Nanobody designs against ribosomal protein uL23

The target is large ribosomal subunit protein uL23 from a Candidatus Saccharibacteria bacterium.

Target sequence: MTPITLKPVITEKSMTMAAKGVYMFDVNPRANKPLIATAVKDQFKVDATQVRILIIKGKVKKFKGVEGQRKDKKRAYVTVKKGQKIAVFEINEEAK

Starting nanobody, numbered sequentially along the chain: QVQLQESGGGLVQAGGSLRLSCKASGIILSLLYNTWYRQAPGKERELVALILFTGVEVTVDSVKGRFTISRDNVQNTVYLEMNNLKPEDTAVYYCNAVEQPRRRHYWGQGTQVTVSS

Predicted starting complex, target first:
């Protein structure tokens, strides 16, 4: 069992990408491409053909003169094999 | 026979709270991916929150911090806790469960939530 957390990102942008077969997840910091592909297979039973990773830097903010930074996010863009879909991203589709 | 039964809707004043329930029979919700959707008159159905069988919870930005999805595996029931309700939250709320990879969806009948100003 892999400890990779796959948290679906649900936004207008991510749903548009999902319609094109690219699924967006926030993942834990230790995730890498092979681990993400394995986790997607294990949890959603689909085959990843490509995994891209983006680090979203936390913003640096000052509050009452104190500098702070929000945590970085690791975001994965998972392309699945043609013909496969991850159903939790289906909205307004007539899937049965 | 698979059935999803929503309850807990009603009329509430802005700022109020409601808890929606979705009790399932004929399927085990904890083996599926569970979602709450809503549809306002004249608008497309939109996803509000989901919970994966792994327990990972997601809410959309418009309700983040106000709505919480949860699941009671003993009762085979999924909940949507709605706090600080706004008139724009007025809609019919639908419970959904989906199989993966088969992508078979099960839908409840919906429960009306009306938020008055």

All structures and effects on binding described here are computed by a model, and none is measured.

The first design makes the replacement Val56His in CDR2 of the starting nanobody, which serves as the reference. Val56 rests against target Lys7. Predicted affinity is far lower, and the reference stays. The model cannot place this binder with confidence, so it is only a guess that the larger, polar ring fits badly beside the lysine.

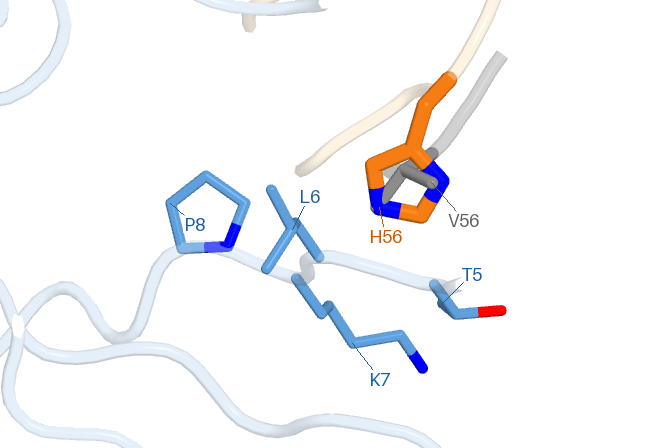
Val56His beside target Thr5, Leu6, Lys7 and Pro8, with the old side chain gray, the new one orange and target residues blue. Here and below, any dashes link polar atoms that lie close in one sampled model; the discussion ignores those that don't recur across predictions.

Tyr33Val changes a CDR1 residue that hydrogen-bonds to the backbone of target Gln43 and lies against Phe44 and Val88. This design is a better predicted binder and becomes the reference. Val33 keeps only the Val88 contact, while binder Leu47 now reaches target Ile10. A smaller side chain may let the surfaces settle together, outweighing the lost hydrogen bond.

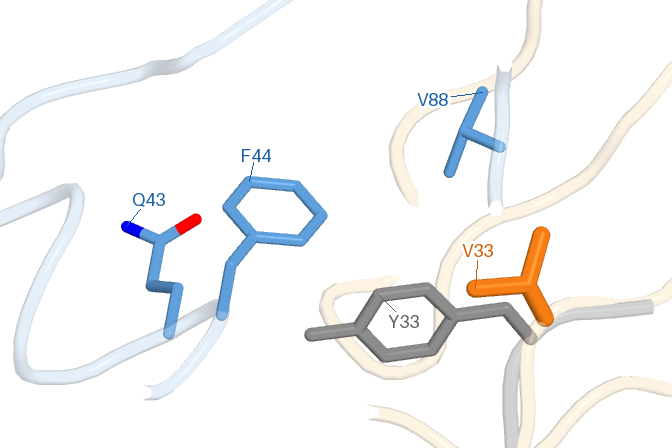
Tyr33Val with target Gln43, Phe44 and Val88.

The next design pairs Val58Phe in CDR2 with Pro101Gln in CDR3. The old residues touch target Lys7 and Lys45, respectively. It is predicted to bind much worse, and neither replacement is kept. Phe58 contacts Ile10 instead of Lys7, Gln101 only grazes Lys45, and binder Lys64 comes near the like-charged target Lys73. The ring may shift the binder unfavorably, but the two replacements cannot be judged separately here.

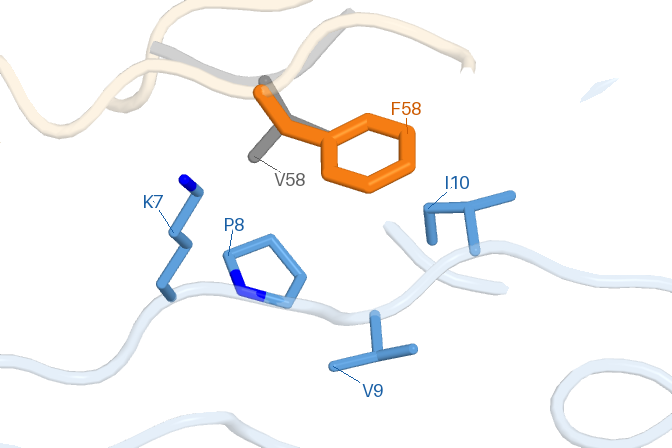
Val58Phe with target Lys7, Pro8, Val9 and Ile10.

Val58Asn puts a small amide in place of the valine that touches target Lys7. Predicted affinity is essentially unchanged, so Val58 stays. Asn58 contacts Lys7 and Ile10 and hydrogen-bonds to the backbone of Pro8, while binder Leu50 gains target Pro8 and Val88. These gains may just repay the cost of taking a polar group out of water.

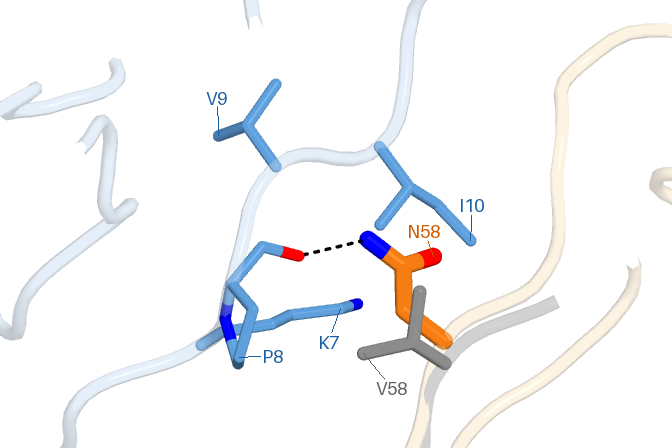
Val58Asn with target Lys7, Pro8, Val9 and Ile10.

In CDR3, Val98Ile lengthens a side chain that sits against Ala87, on a target helix. The design is predicted to bind about as well as the reference and is not carried forward. Ile98 makes only marginal contact with Ala87, so the added carbon apparently finds no space worth filling.

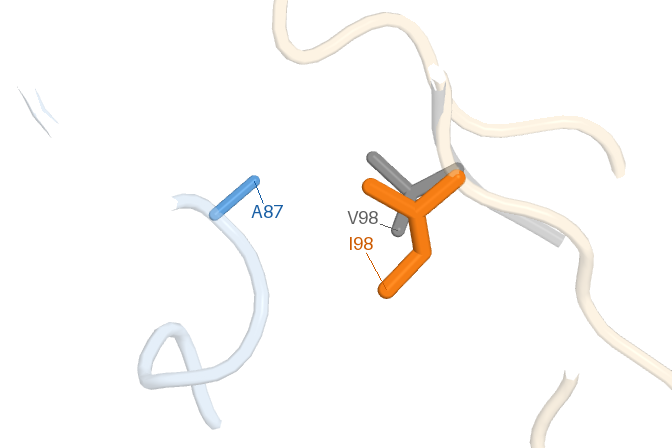
Val98Ile with target Ala87.

Thr54Arg replaces a short CDR2 residue that lies against target Gln43. The result is a far poorer predicted binder, and Thr54 is retained. Arg54 still touches Gln43 and adds a salt bridge to target Asp42, so the contacts do not explain the drop. Confining a long, flexible, well-hydrated side chain may cost more than the charge pair returns.

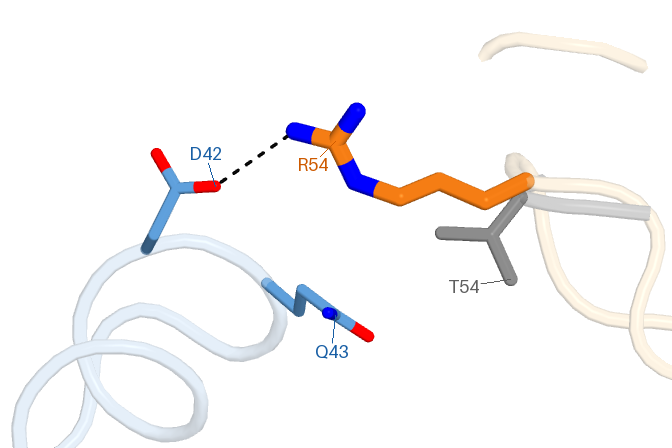
Thr54Arg with target Asp42 and Gln43.

Val58Asp introduces a negative charge where the valine touches target Lys7. Predicted affinity falls sharply, and the reference is unchanged. Asp58 forms a salt bridge with Lys7 but lacks the Pro8 backbone hydrogen bond that the similarly sized asparagine makes. A carboxylate cannot donate such a bond, and it is probably costly to dehydrate beside this partly nonpolar loop.

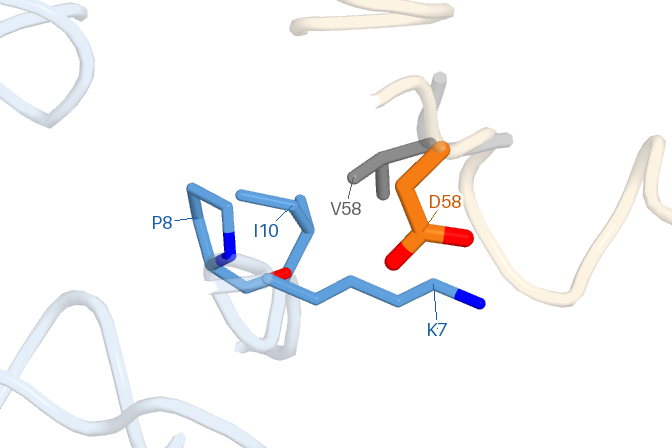
Val58Asp with target Lys7, Pro8 and Ile10.

Arg102Lys exchanges one positive residue for another at a CDR3 position with no persistent target contact. The design is predicted to bind better and takes over as the reference, carrying Val33 and Lys102. The lysine makes no lasting contact either, so the interface offers no explanation. An indirect effect on the shape of the loop is possible.

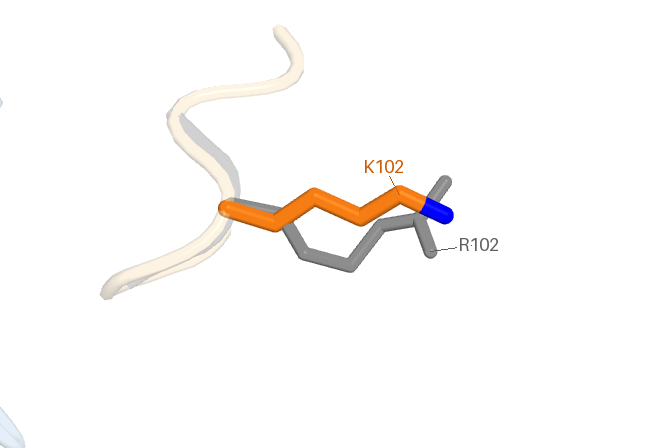
Arg102Lys, with no target residue near enough to be drawn.

Leu50Ala and Leu52Tyr come together in CDR2, where Leu50 touches target Ile10 and Leu52 touches Pro8 and Phe44. Predicted affinity is much lower, and both leucines stay. The model finds no reliable binding arrangement. Alanine could leave a gap and tyrosine could crowd this hydrophobic patch, but either or both may be responsible.

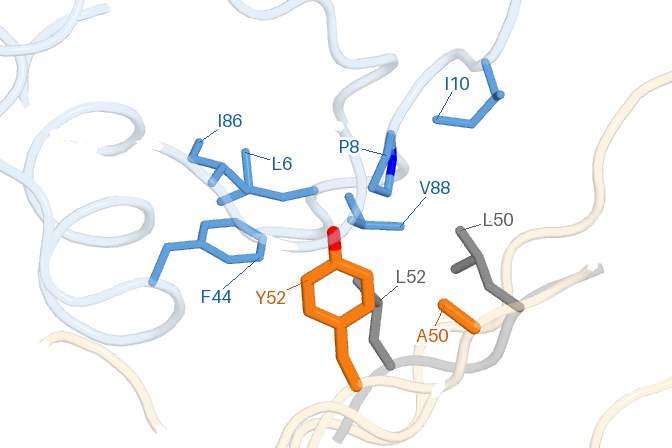
Leu50Ala and Leu52Tyr with target Leu6, Pro8, Ile10, Phe44, Ile86 and Val88.

Phe53Leu removes a CDR2 ring that lies against target Gln43 and Phe44. This design is a poorer predicted binder and is set aside. Leu53 holds no consistent contact, and binder Arg103 loses its packing against target Glu90. In this reference, the ring probably supplies reach to the target helix that leucine lacks.

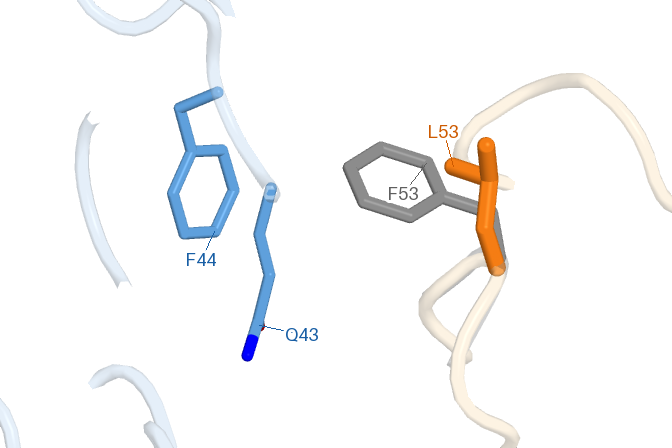
Phe53Leu with target Gln43 and Phe44.

Another design combines Val33Asp with Val58Asn. Val33 touches target Val88, and Val58 now touches both Lys7 and Ile10. Predicted affinity is higher, making this the reference, with Asp33, Asn58 and Lys102. Both positions keep those contacts, and Asn58 adds its hydrogen bond to the Pro8 backbone.

Elsewhere, binder Tyr37 hydrogen-bonds to the backbone of target Glu90, Leu50 gains Pro8 and Leu52 gains Val88. Packing is lost between binder Phe53 and target Phe44, Gln100 and Ile86, and Arg103 and Glu90. The binder seems to reseat a little. Asn58 alone was neutral in an earlier reference and Asp33 is untested alone, so the credit belongs to the pair.

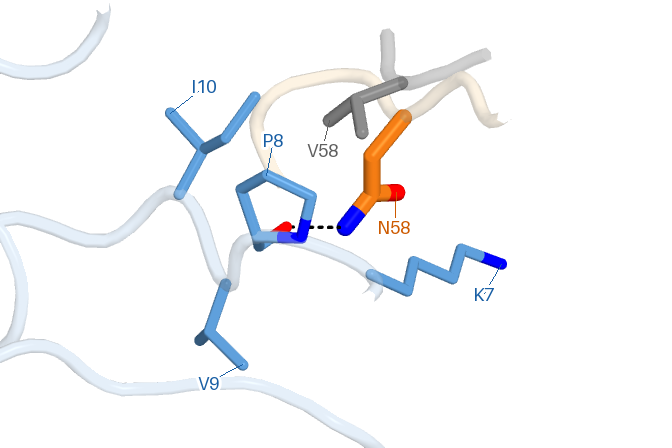
Val58Asn with target Lys7, Pro8, Val9 and Ile10.

Asn58Ile is next combined with His105Tyr in CDR3. Asn58 touches target Lys7 and Ile10 and bonds to the Pro8 backbone, while His105 hydrogen-bonds to Glu90 and touches Glu93. The design is predicted to bind far worse, and both replacements are dropped. Ile58 touches Lys7 and Pro8 with no hydrogen bond, and Tyr105 contacts Ala87 and Glu94, bonding to the Ala87 backbone. Binder Leu50 loses target Pro8, and Val98 loses Val88. Giving up the original hydrogen bonds may matter, though neither replacement is isolated.

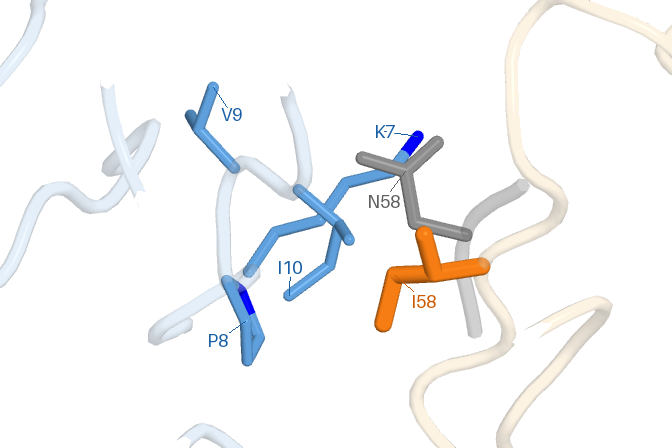
Asn58Ile with target Lys7, Pro8, Val9 and Ile10.

Asn58Glu places a longer, acidic side chain where the amide meets target Lys7, Ile10 and the Pro8 backbone. Predicted affinity is lower, so Asn58 remains. Glu58 touches all of these residues and forms a salt bridge with Lys7, but the backbone hydrogen bond is gone. Binder Gln100 gains packing on target Lys45 and Ala87, while Trp107 loses Ala95. As with aspartate, the salt bridge apparently fails to pay for bringing a charge against this loop.

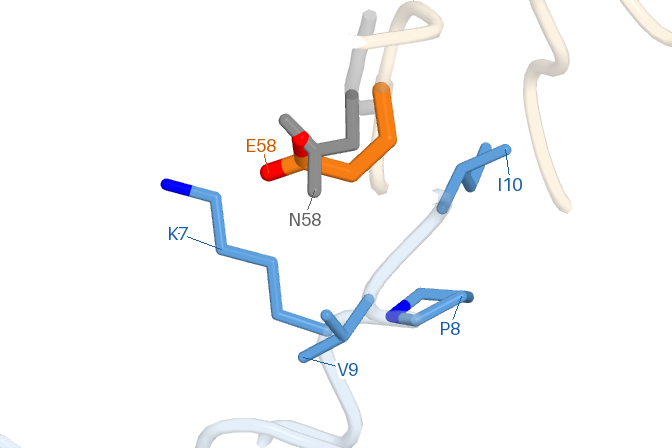
Asn58Glu with target Lys7, Pro8, Val9 and Ile10.

Glu99Ile and Pro101Thr both alter CDR3, where Glu99 just brushes target Ala87 and Pro101 rests on Lys45. The design is neither a better nor a poorer predicted binder, and the reference stands. Ile99 has no stable contact, and Thr101 hardly reaches Lys45. Binder His105 loses its hydrogen bond to target Glu90, while Arg103 moves away from the like-charged Lys85. These effects may cancel, or each may be small.

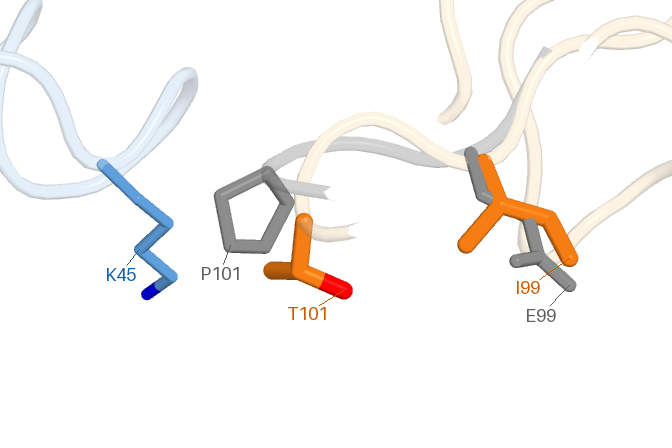
Glu99Ile and Pro101Thr with target Lys45.

Phe53Leu is tried again in the present reference, where the ring touches only target Gln43. This time predicted affinity is about the same, and Phe53 is kept. Leu53 again makes no lasting contact. The ring had already lost target Phe44, which suggests that this contact was the source of its earlier value. The same replacement can have different effects in different backgrounds.

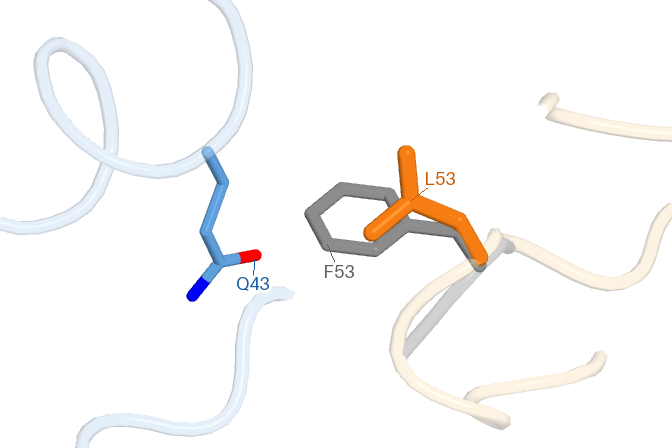
Phe53Leu with target Gln43.

Leu50Met puts a longer, more flexible hydrophobic residue where the leucine touches target Pro8 and Ile10. The design is predicted to bind much as the reference does and is not adopted. Met50 keeps those contacts and extends to Val88 and Phe89, while binder Val56 gains target Thr5. The wider contact may be offset by the cost of ordering methionine.

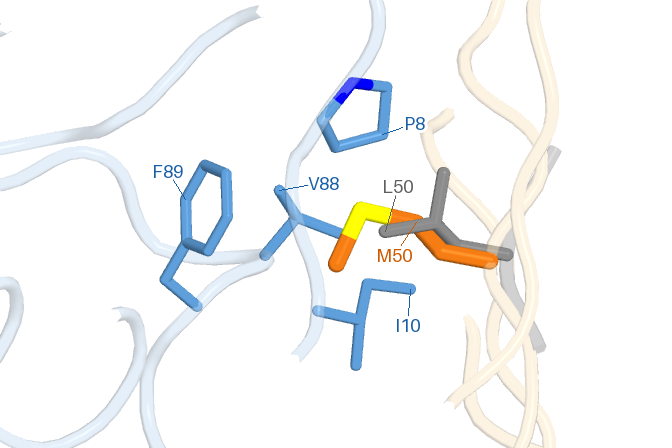
Leu50Met with target Pro8, Ile10, Val88 and Phe89.

Leu52Ile in CDR2 comes with Arg103Tyr in CDR3. Leu52 touches target Pro8, Phe44 and Val88. Arg103 forms a salt bridge with Glu90 and lies against Ala87 and the like-charged Lys85. This is a poorer predicted binder, and neither replacement is kept. Ile52 preserves the leucine's contacts, while Tyr103 touches Lys85 and bonds to its backbone but gives up Glu90 and Ala87. Binder Val60 also loses target Ile10. The missing salt bridge and the different branching at position 52 are both plausible causes.

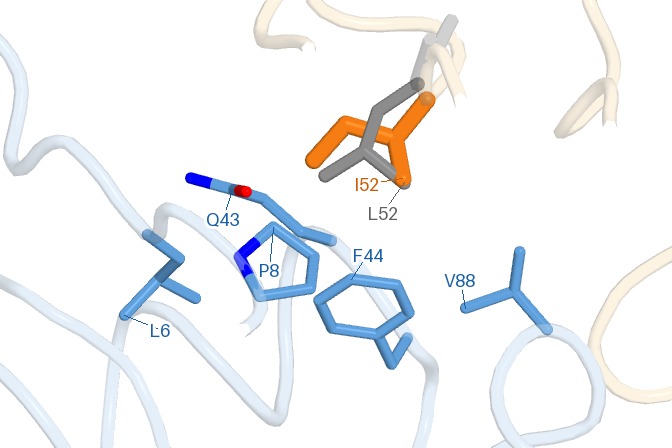
Leu52Ile with target Leu6, Pro8, Gln43, Phe44 and Val88.

Asp33Asn and Asn58Asp swap an acid and an amide. Asp33 touches target Val88, and Asn58 holds Lys7, Ile10 and the Pro8 backbone. Predicted affinity is far lower, leaving the reference in place. Asn33 keeps Val88, whereas Asp58 forms a salt bridge with Lys7 and loses Ile10 and the backbone bond. Binder Trp107 also loses target Ala95. Asp58 is the likelier cause, since it produced a large predicted loss on its own earlier, though Asn33 may contribute.

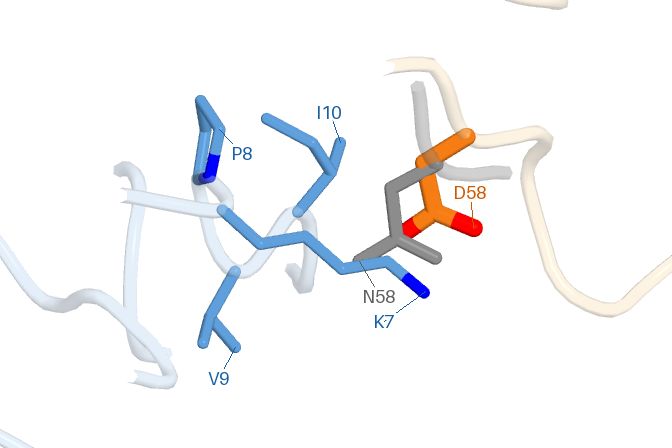
Asn58Asp with target Lys7, Pro8, Val9 and Ile10.

Pro101Ala removes the CDR3 proline that rests on target Lys45. Predicted affinity hardly changes, and Pro101 stays. Ala101 has no regular contact with the target, and binder Trp107 loses target Ala95. Both contacts therefore seem peripheral, consistent with the neutral design that carried Thr101.

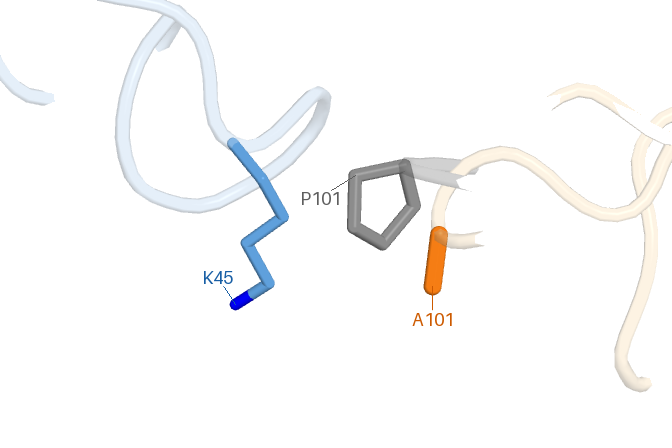
Pro101Ala with target Lys45.

The best design overall is the standing reference, which differs from the start by Tyr33Asp, Val58Asn and Arg102Lys. It is a far better predicted binder than the starting nanobody, and its interface is modelled with confidence.

Final sequence: QVQLQESGGGLVQAGGSLRLSCKASGIILSLLDNTWYRQAPGKERELVALILFTGVENTVDSVKGRFTISRDNVQNTVYLEMNNLKPEDTAVYYCNAVEQPKRRHYWGQGTQVTVSS

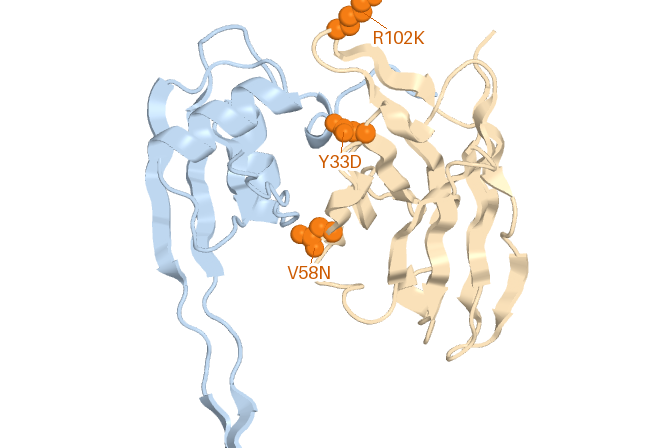
The final complex, with the target pale blue, the binder pale orange and the side chains that differ from the start as orange spheres.

The predictions favor a binder that covers the hydrophobic surface of target Pro8, Ile10, Phe44 and Val88 with medium-sized aliphatic side chains. Binder Leu50 and Leu52 do this, helped by Leu47, Val60 and Val98, and methionine is tolerated at position 50. Position 33, against target Val88, does better with a smaller residue than tyrosine: valine, or aspartate together with Asn58. Along the target's Lys7 to Ile10 loop, compact, uncharged residues are favored, with valine at binder position 56 and asparagine or valine at 58. Beside target Gln43, the predictions support keeping the short Thr54, and Phe53 appears to matter when it also reaches target Phe44.

The modelled polar anchors are binder Gln100, bonding to the backbone of target Phe44, Lys85 and Ala87, and binder Tyr37, Arg103 and His105 around target Glu90. Gln100 and Tyr37 were never replaced, and the other two only in paired designs, so their individual worth is uncertain. Binder positions 99 and 101 appear tolerant, and lysine is preferred to arginine at 102 for no visible reason. The predictions argue against histidine at 56, against alanine at 50 paired with tyrosine at 52, and against adding charges simply because an opposite charge is near. Arg54, Asp58 and Glu58 each form a salt bridge, and each lowers predicted affinity.